The target is a HipA N-terminal subdomain 1 domain-containing protein from Alphaproteobacteria.

Target sequence: MHRRELLTTTANPDARHDYLVELSGEPAPGTRLTLRYVPDRLIAKPDGFAAYLASAPTDGTLEGLALSTLDDVNNELVPRWAEVTAERSSPVPHRVLVEDRQPNWDNPHLFSRMKRI

Starting binder sequence: NLASRASPKNRKSLRRIVRAVRRLRKGSSRAELVEYAMDYAKRFFGGLIPDEVLRAVIEELNEEFEAADQ

A model of the two together, with the target as the first chain:
Amino acid sequence: MHRRELLTTTANPDARHDYLVELSGEPAPGTRLTLRYVPDRLIAKPDGFAAYLASAPTDGTLEGLALSTLDDVNNELVPRWAEVTAERSSPVPHRVLVEDRQPNWDNPHLFSRMKRI
Amino acid sequence: NLASRASPKNRKSLRRIVRAVRRLRKGSSRAELVEYAMDYAKRFFGGLIPDEVLRAVIEELNEEFEAADQ
Repeated sequence: MHRRELLTTTANPDARHDYLVELSGEPAPGTRLTLRYVPDRLIAKPDGFAAYLASAPTDGTLEGLALSTLDDVNNELVPRWAEVTAERSSPVPHRVLVEDRQPNWDNPHLFSRMKRI
Repeated sequence: NLASRASPKNRKSLRRIVRAVRRLRKGSSRAELVEYAMDYAKRFFGGLIPDEVLRAVIEELNEEFEAADQ
């Protein structure tokens, strides 16, 4: 069983609207990981996301964590847009942001409002 | 063949879509799964990849998943 299968999903209640979902947590002490995405057909179950974070490998780079999380999100949620931010504060402040957008999707109104979340 | 006109990256994205559709619409006919996947794929690739190429890839991927299920 692949770790990404812990990202359990349910159907998007309304695929006609673009809306932002944010889920966050600590995969390891001192590491924060934040997923923001715009669903198409699937939304992540919060308990599945929590289990996915709890199973995170402890021996990789912050860059690797962010990139592998984005890939797993793309495989399991197939969203219109997704962004993963991974952060550590020690030994120095260290932040990795990765994103992916489907080729034919754009929503400038939603993007202009993302600062408010 | 038409399916070969999709890049490896686009085929990977379409595989993700077909897999998701098969889970969402478990028990549906092949024709229903193809049309649902076409609706999903056109949201991502409409106007960028011709519909006939999308359909050819989607049909091929459904055959692959069906073969794997046996």

All structures and outcomes described here are computed predictions about the binding interface, not measurements.

What happens when Ile17→Thr in the binder's first helix, Phe44→Leu in its second helix and Leu48→Met in a loop are made together? The candidate is predicted to bind far more weakly. Originally, Ile17 grazes target Val78, Phe44 rests against target Asp40, Val78, Arg80 and Gln102, and Leu48 lies against target Pro103 and Asn104. The candidate cannot be placed reliably on the target, and no single swap can be blamed.

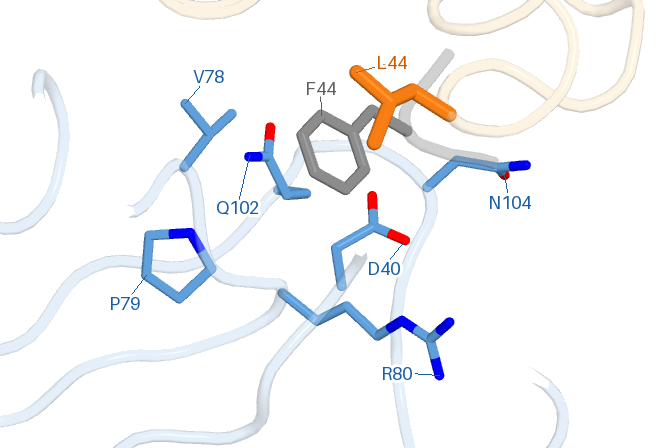
Phe44→Leu near target Asp40, Val78, Arg80 and Gln102, with the old side chain in gray, the new one in orange and target residues in blue. Each close-up shows one of several predicted models, with close polar atoms joined by dashes; the text goes by what most predictions agree on, which may be fewer bonds.

What does Phe44→Leu do alone? It is expected to reduce affinity. Besides its side-chain packing, Phe44 shares a backbone hydrogen bond with target Asn104. With leucine, no dependable bound arrangement emerges, which suggests that a shorter, branched side chain replaces the ring poorly despite being nonpolar.

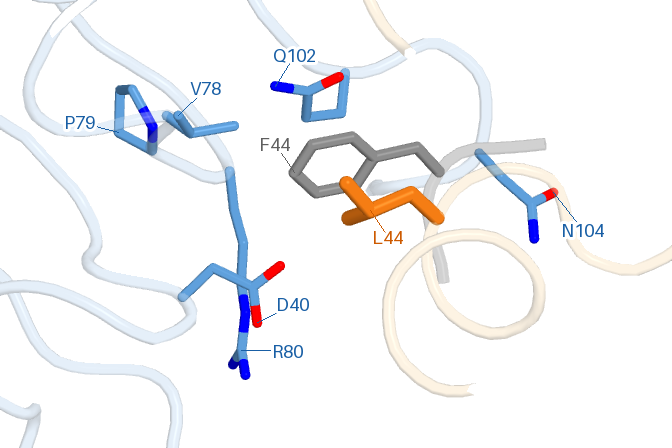
Phe44→Leu among target Asp40, Val78, Gln102 and Asn104.

How does the first helix respond to Arg19→Lys, Ala20→Arg and Leu24→Val? The result is a large predicted loss. In the starting binder, Arg19 forms a salt bridge with target Glu76, Ala20 sits just within reach of target Leu42 and Val78, and Leu24 leans on that same Leu42. A bulky, charged arginine might crowd this nonpolar patch, but the swaps are not separated and the new contacts are uncertain.

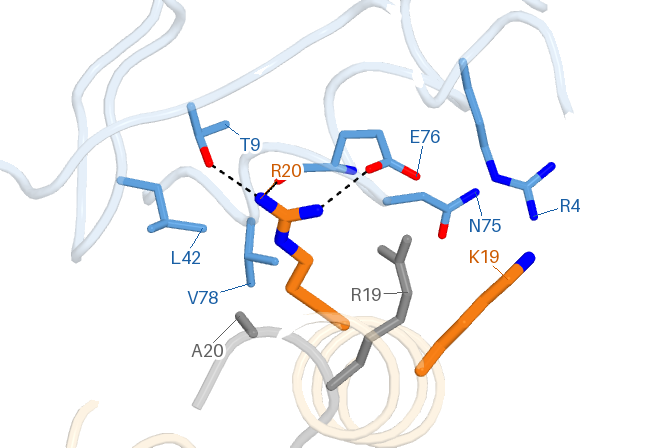
Ala20→Arg and Arg19→Lys beside target Leu42, Glu76 and Val78.

What about Asp39→Trp in the second helix? This swap is predicted to impair binding severely. Asp39 only brushes target Arg41, and the candidate has no reliable placement, so contacts explain little. The bulk of tryptophan or the removal of a negative charge near that arginine could be responsible.

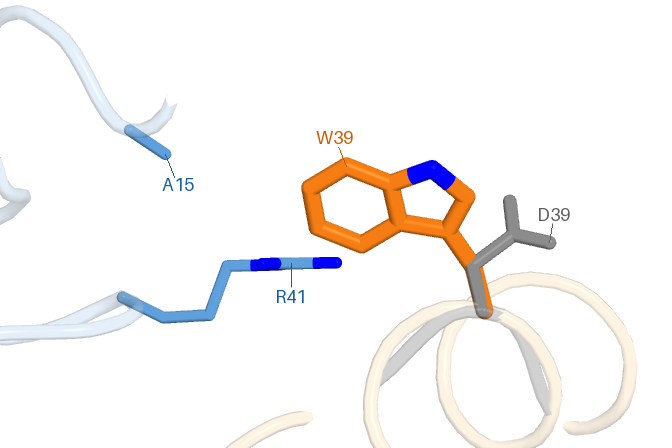
Asp39→Trp laid onto the earlier design's pose, near target Ala15 and Arg41.

How does a polar side chain fare in the swap Phe44→Asn? The candidate is predicted to bind more weakly, and its position on the target is unresolved. A small amide probably cannot supply the broad surface that phenylalanine presents to target Val78 and its neighbors.

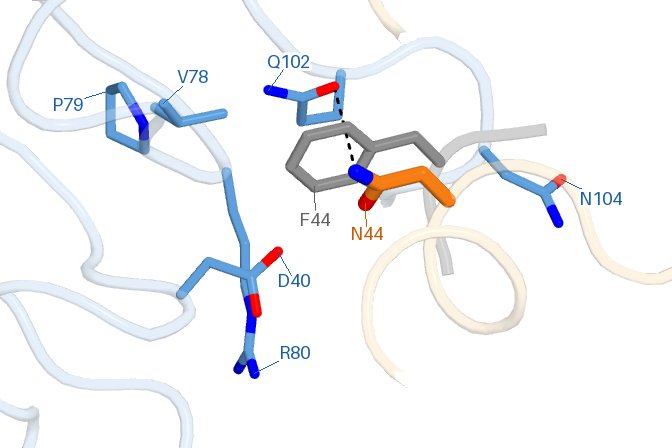
Phe44→Asn with target Asp40, Val78, Arg80 and Gln102.

And Phe44→Thr? This too is expected to reduce affinity. Thr44 touches target Pro103 and has a backbone hydrogen bond to target Asn104, but the ring's packing is gone and the binder shifts. Binder Arg23 picks up target Thr9 and Leu42, and binder Arg16 pairs with target Asp100. In exchange, Arg16 leaves target Asn74, and both it and binder Lys12 lose their salt bridges to target Asp71. A swap in one helix can thus rearrange the contacts of the other.

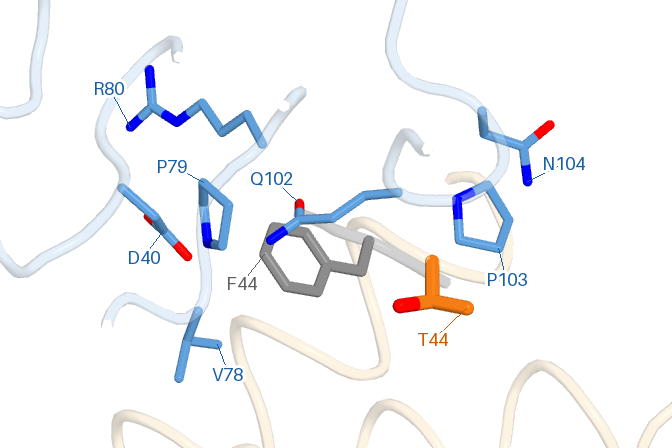
Phe44→Thr near target Val78, Gln102, Pro103 and Asn104.

What follows from removing a second-helix side chain with Arg43→Gly? The swap is expected to enhance affinity greatly. Arg43 forms a salt bridge with target Asp40 but also sits close to the positive target Arg80. Glycine has neither interaction, and its backbone hydrogen-bonds to target Asn104. New salt bridges join binder Arg19 to target Glu5 and binder Asp39 to target Arg41. Binder Phe44 trades target Asp40 for Pro103, while Gly46 and Leu48 in the binder's loop give up some contact. Relief of charge repulsion plausibly lets the binder settle more favorably. This candidate replaces the starting binder as the best design so far.

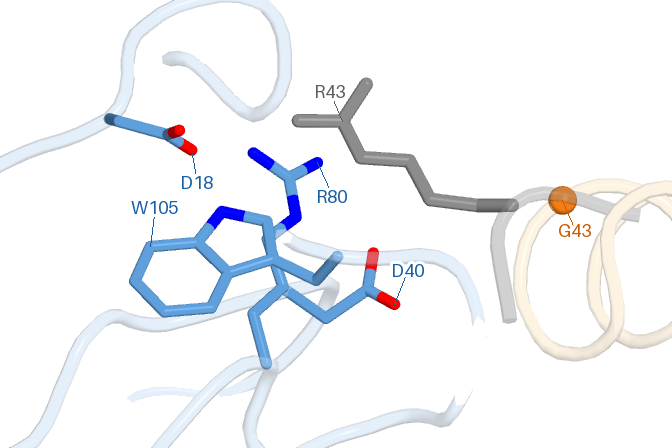
Arg43→Gly with target Asp18, Asp40, Arg80 and Trp105.

With Gly43 in place, what does Ile17→Phe do in the first helix? It is predicted to destabilize the complex strongly. Ile17 makes only glancing contact with target Val78, and the candidate yields no trustworthy bound structure. The ring may crowd the interface or the binder's own core, but the contacts do not settle this.

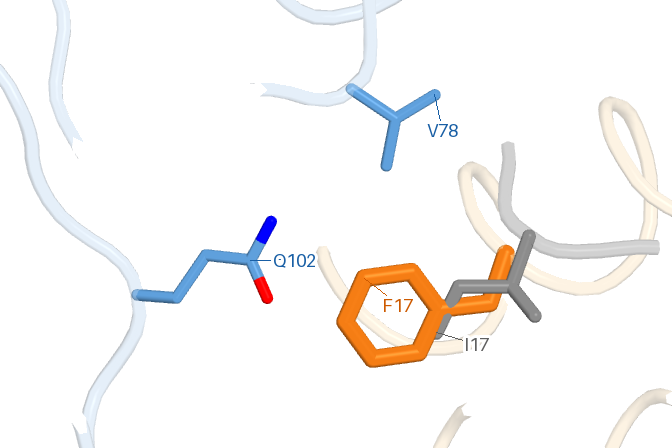
Ile17→Phe near target Val78 and Gln102.

How does Phe44→Met compare with the best design so far? Predicted affinity is about the same. Methionine keeps the contact with target Gln102 and the backbone bond to Asn104, although it lets go of Val78 and Pro103, and binder Arg23 and Gly43 lose hydrogen bonds. Its long, flexible, nonpolar chain may stand in for the ring better than shorter ones do. Phe44 is retained.

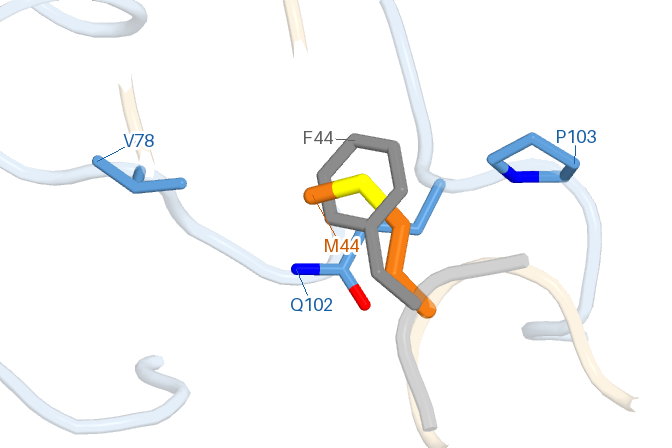
Phe44→Met beside target Val78, Gln102 and Pro103.

What does adding a hydroxyl to the neighboring ring, Phe45→Tyr, bring? It brings a large predicted loss. Either ring lies against target Pro103, so the contact differences are elsewhere. The binder's loop regains contacts with target Pro103 and Asn104, while binder Asp39, Gly43 and Phe44 lose their links to target Arg41, Asn104 and Pro103, respectively. The hydroxyl appears to undo much of the rearrangement that accompanies Arg43→Gly.

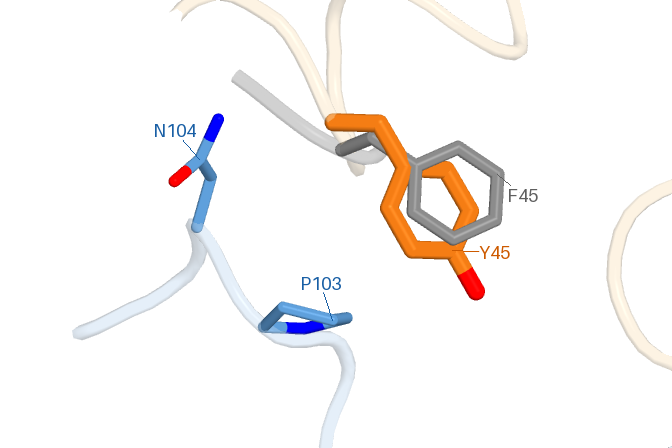
Phe45→Tyr next to target Pro103 and Asn104.

What about taking a hydroxyl off the second helix with Tyr40→Phe? This candidate is predicted to bind more tightly. The ring still nestles against target Asp40, Arg41 and Val78, though the hydrogen bond to the Val78 backbone disappears, and binder Leu48 regains target Pro103. A polar group must shed water to enter an interface, and this hydroxyl's bond may not repay that cost. Phe40 joins Gly43 in the best design so far.

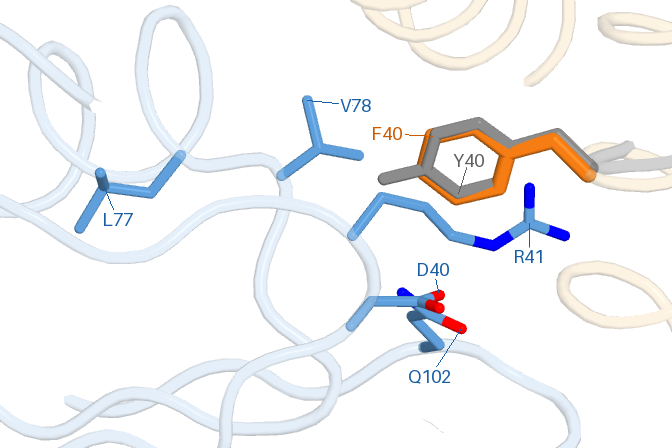
Tyr40→Phe among target Asp40, Arg41 and Val78.

How do Arg23→Lys in the first helix, Gly43→Glu in the second and Leu48→Arg in the loop work out together? They are predicted to improve binding. Lys23 keeps the salt bridge and the hydrogen bond to the backbone of target Glu76, but drops arginine's bond to target Thr9. Glu43 preserves the backbone bond to target Asn104 and takes over from binder Asp39 in pairing with target Arg41, despite lying near the negative target Asp40. Arg48 leaves target Pro103 and finds no lasting partner. The new salt bridge may help, but no swap can be credited alone. All three are carried into the best design so far.

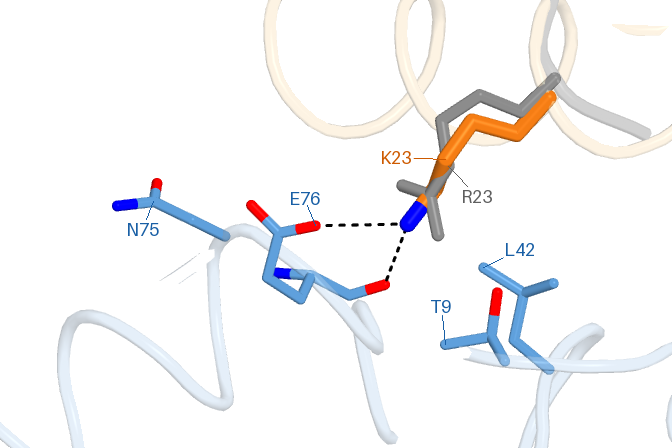
Arg23→Lys with target Thr9, Leu42, Asn75 and Glu76.

What comes of combining Ala20→Pro, Lys23→Glu and Phe44→Tyr? The combination is expected to reduce affinity sharply. Pro20 makes fuller contact with target Leu42, but Glu23 loses hold of target Glu76, and binder Leu24 parts from target Arg41. Tyr44 stays against target Gln102 and Pro103 without the backbone bond to Asn104. Charge reversal, a proline straining the helix and the added hydroxyl are all possible causes.

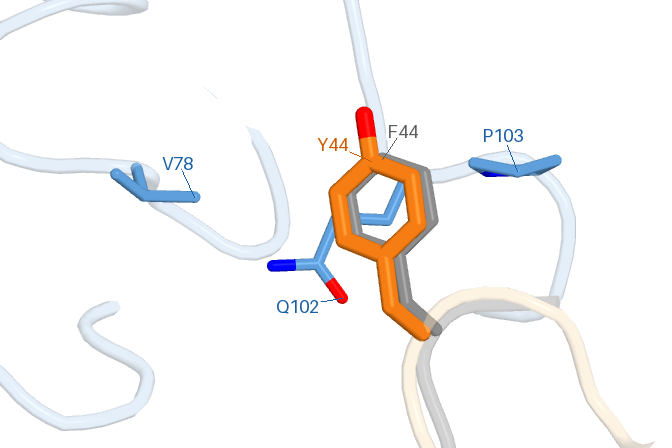
Phe44→Tyr beside target Val78, Gln102 and Pro103.

How does the first helix take Leu24→Lys? The candidate is predicted to bind much more weakly. Leu24 fits against target Ala11, Arg41 and Leu42. Lysine keeps only Leu42 of these, reaching instead to target Thr10 and the backbone of Thr9, while binder Lys23 loses its bond to the backbone of target Glu76. The new hydrogen bond seems a poor trade for leucine's nonpolar fit.

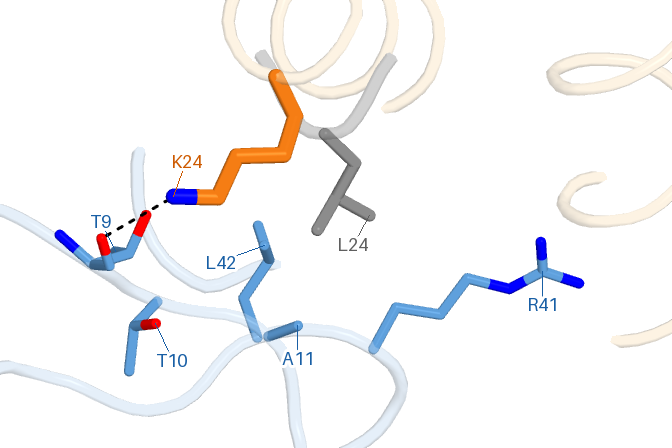
Leu24→Lys among target Thr9, Thr10, Ala11, Arg41 and Leu42.

What is the effect of Arg16→Gln and Lys23→Asn in the first helix, with Asp39→Glu in the second? They are predicted to impair binding greatly. Gln16 still hydrogen-bonds to target Asn75 but lacks arginine's salt bridge to Asp71 and contact with Asn74. Asn23 abandons target Glu76 and merely skims Thr9, while Glu39, like the aspartate before it, hardly meets target Arg41. Losing positive charges opposite the target's acidic helix is the likeliest explanation, though the swaps are not tested separately.

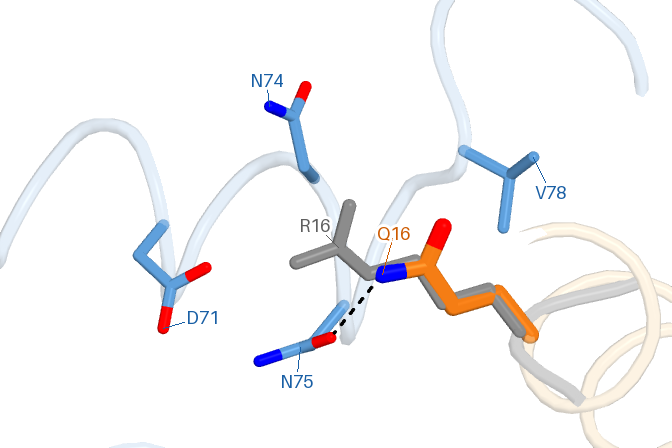
Arg16→Gln near target Asp71, Asn74 and Asn75.

What happens when Glu43→Gln removes a charge from the second helix? Predicted binding is essentially unchanged. A hydrogen bond to target Arg41 replaces the salt bridge, the like-charge pairing with target Asp40 disappears, and the backbone bond to target Asn104 remains. The lost attraction and lost repulsion may cancel, suggesting that a negative charge is optional here. Glu43 stays.

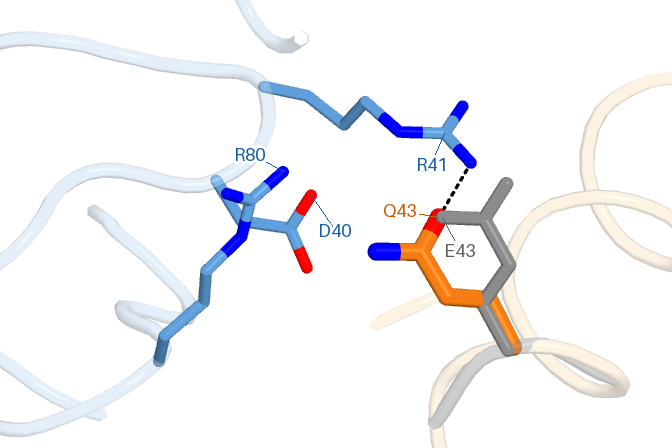
Glu43→Gln with target Asp40, Arg41 and Arg80.

How does a candidate with Lys23→Asp, Asp39→Ala and Phe44→Leu fare? It shows a large predicted loss, and its placement is too uncertain to read new contacts. The swaps put a negative charge where lysine pairs with target Glu76, trim a side chain near target Arg41 and remove the ring beside target Gln102 and Pro103. Any of these could contribute.

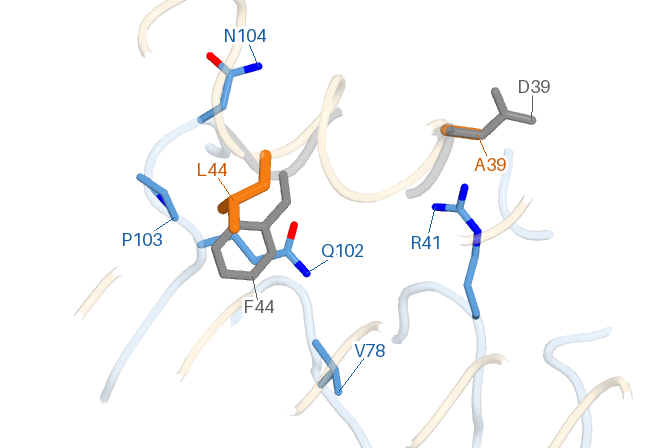
Phe44→Leu and Asp39→Ala laid onto the earlier design's pose, near target Arg41, Gln102 and Pro103.

What does Phe44→Leu do alone, now that its neighbors have changed? It is predicted to destabilize the complex greatly. Leucine holds on to target Gln102 and Asn104 but loses Pro103. Binder Lys23 loses its bond to the backbone of target Glu76 and binder Leu24 leaves target Arg41, although binder Glu43 gains a salt bridge with target Arg80. Methionine makes the same direct contacts in an earlier design without a predicted penalty, so losing Pro103 is not a full explanation. Leucine's branched shape may seat the binder less well.

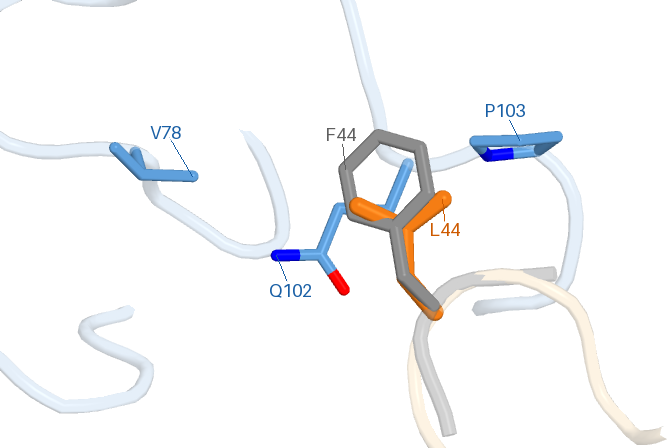
Phe44→Leu beside target Val78, Gln102 and Pro103.

What about Asn10→Asp, early in the first helix? It is expected to leave affinity about where it is. Neither residue makes lasting contact with the target, so the added charge probably has little to act on. The swap is not kept.

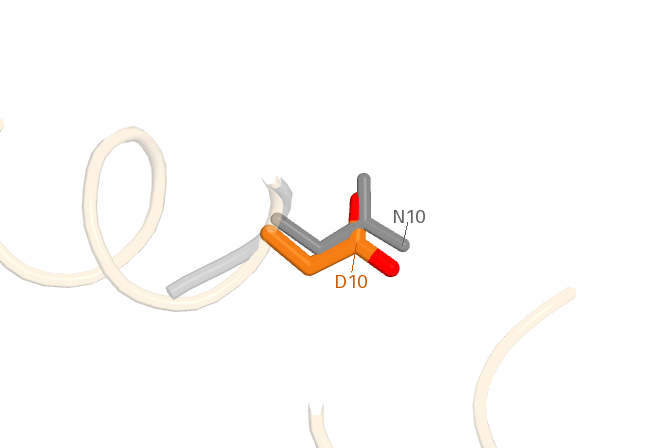
Asn10→Asp, with no target residue close enough to be drawn.

The best design overall carries Arg23→Lys, Tyr40→Phe, Arg43→Glu (by way of glycine) and Leu48→Arg. It is predicted to bind far more tightly than the starting binder, and its interface is modelled with confidence.

Final binder sequence: NLASRASPKNRKSLRRIVRAVRKLRKGSSRAELVEYAMDFAKEFFGGRIPDEVLRAVIEELNEEFEAADQ

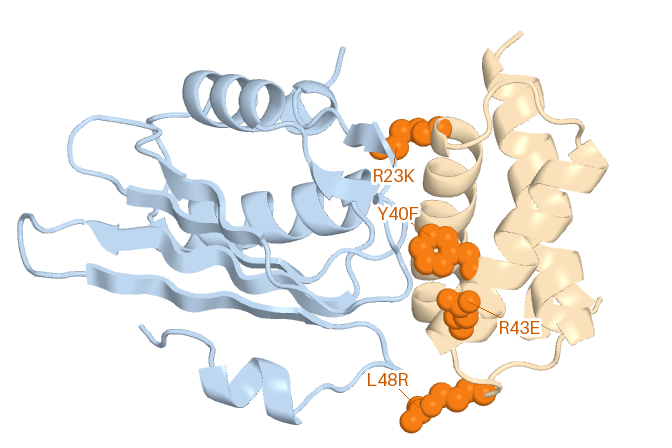
The whole final complex, with the target in pale blue, the binder in pale orange and the side chains that differ from the start as orange spheres.

Against this target, the predictions favor a first helix lined with long, positive side chains: binder Lys12 and Arg16 facing target Asp71, Arg19 facing target Glu5 and Glu76, and lysine or arginine at 23 also facing Glu76. Next to them, binder position 24 is best served by a nonpolar leucine against target Ala11, Arg41 and Leu42.

On the second helix, they favor phenylalanine at 40, against target Asp40, Arg41 and Val78, and at 44, against target Gln102 and Pro103, where methionine is the only tolerated substitute among those tried. Binder position 43 suits glutamate, glutamine or glycine, none of which puts a positive charge near target Arg80. The backbone at binder positions 43 and 44 hydrogen-bonds to target Asn104.

The predictions argue against short or branched side chains at binder position 44, arginine at 43, lysine at 24, tyrosine at 40 or 45, and bulky rings at 17 or 39, even though those two positions scarcely meet the target. Removing the positive charge at 16 or 23 also looks unfavorable, though that evidence comes only from combined swaps.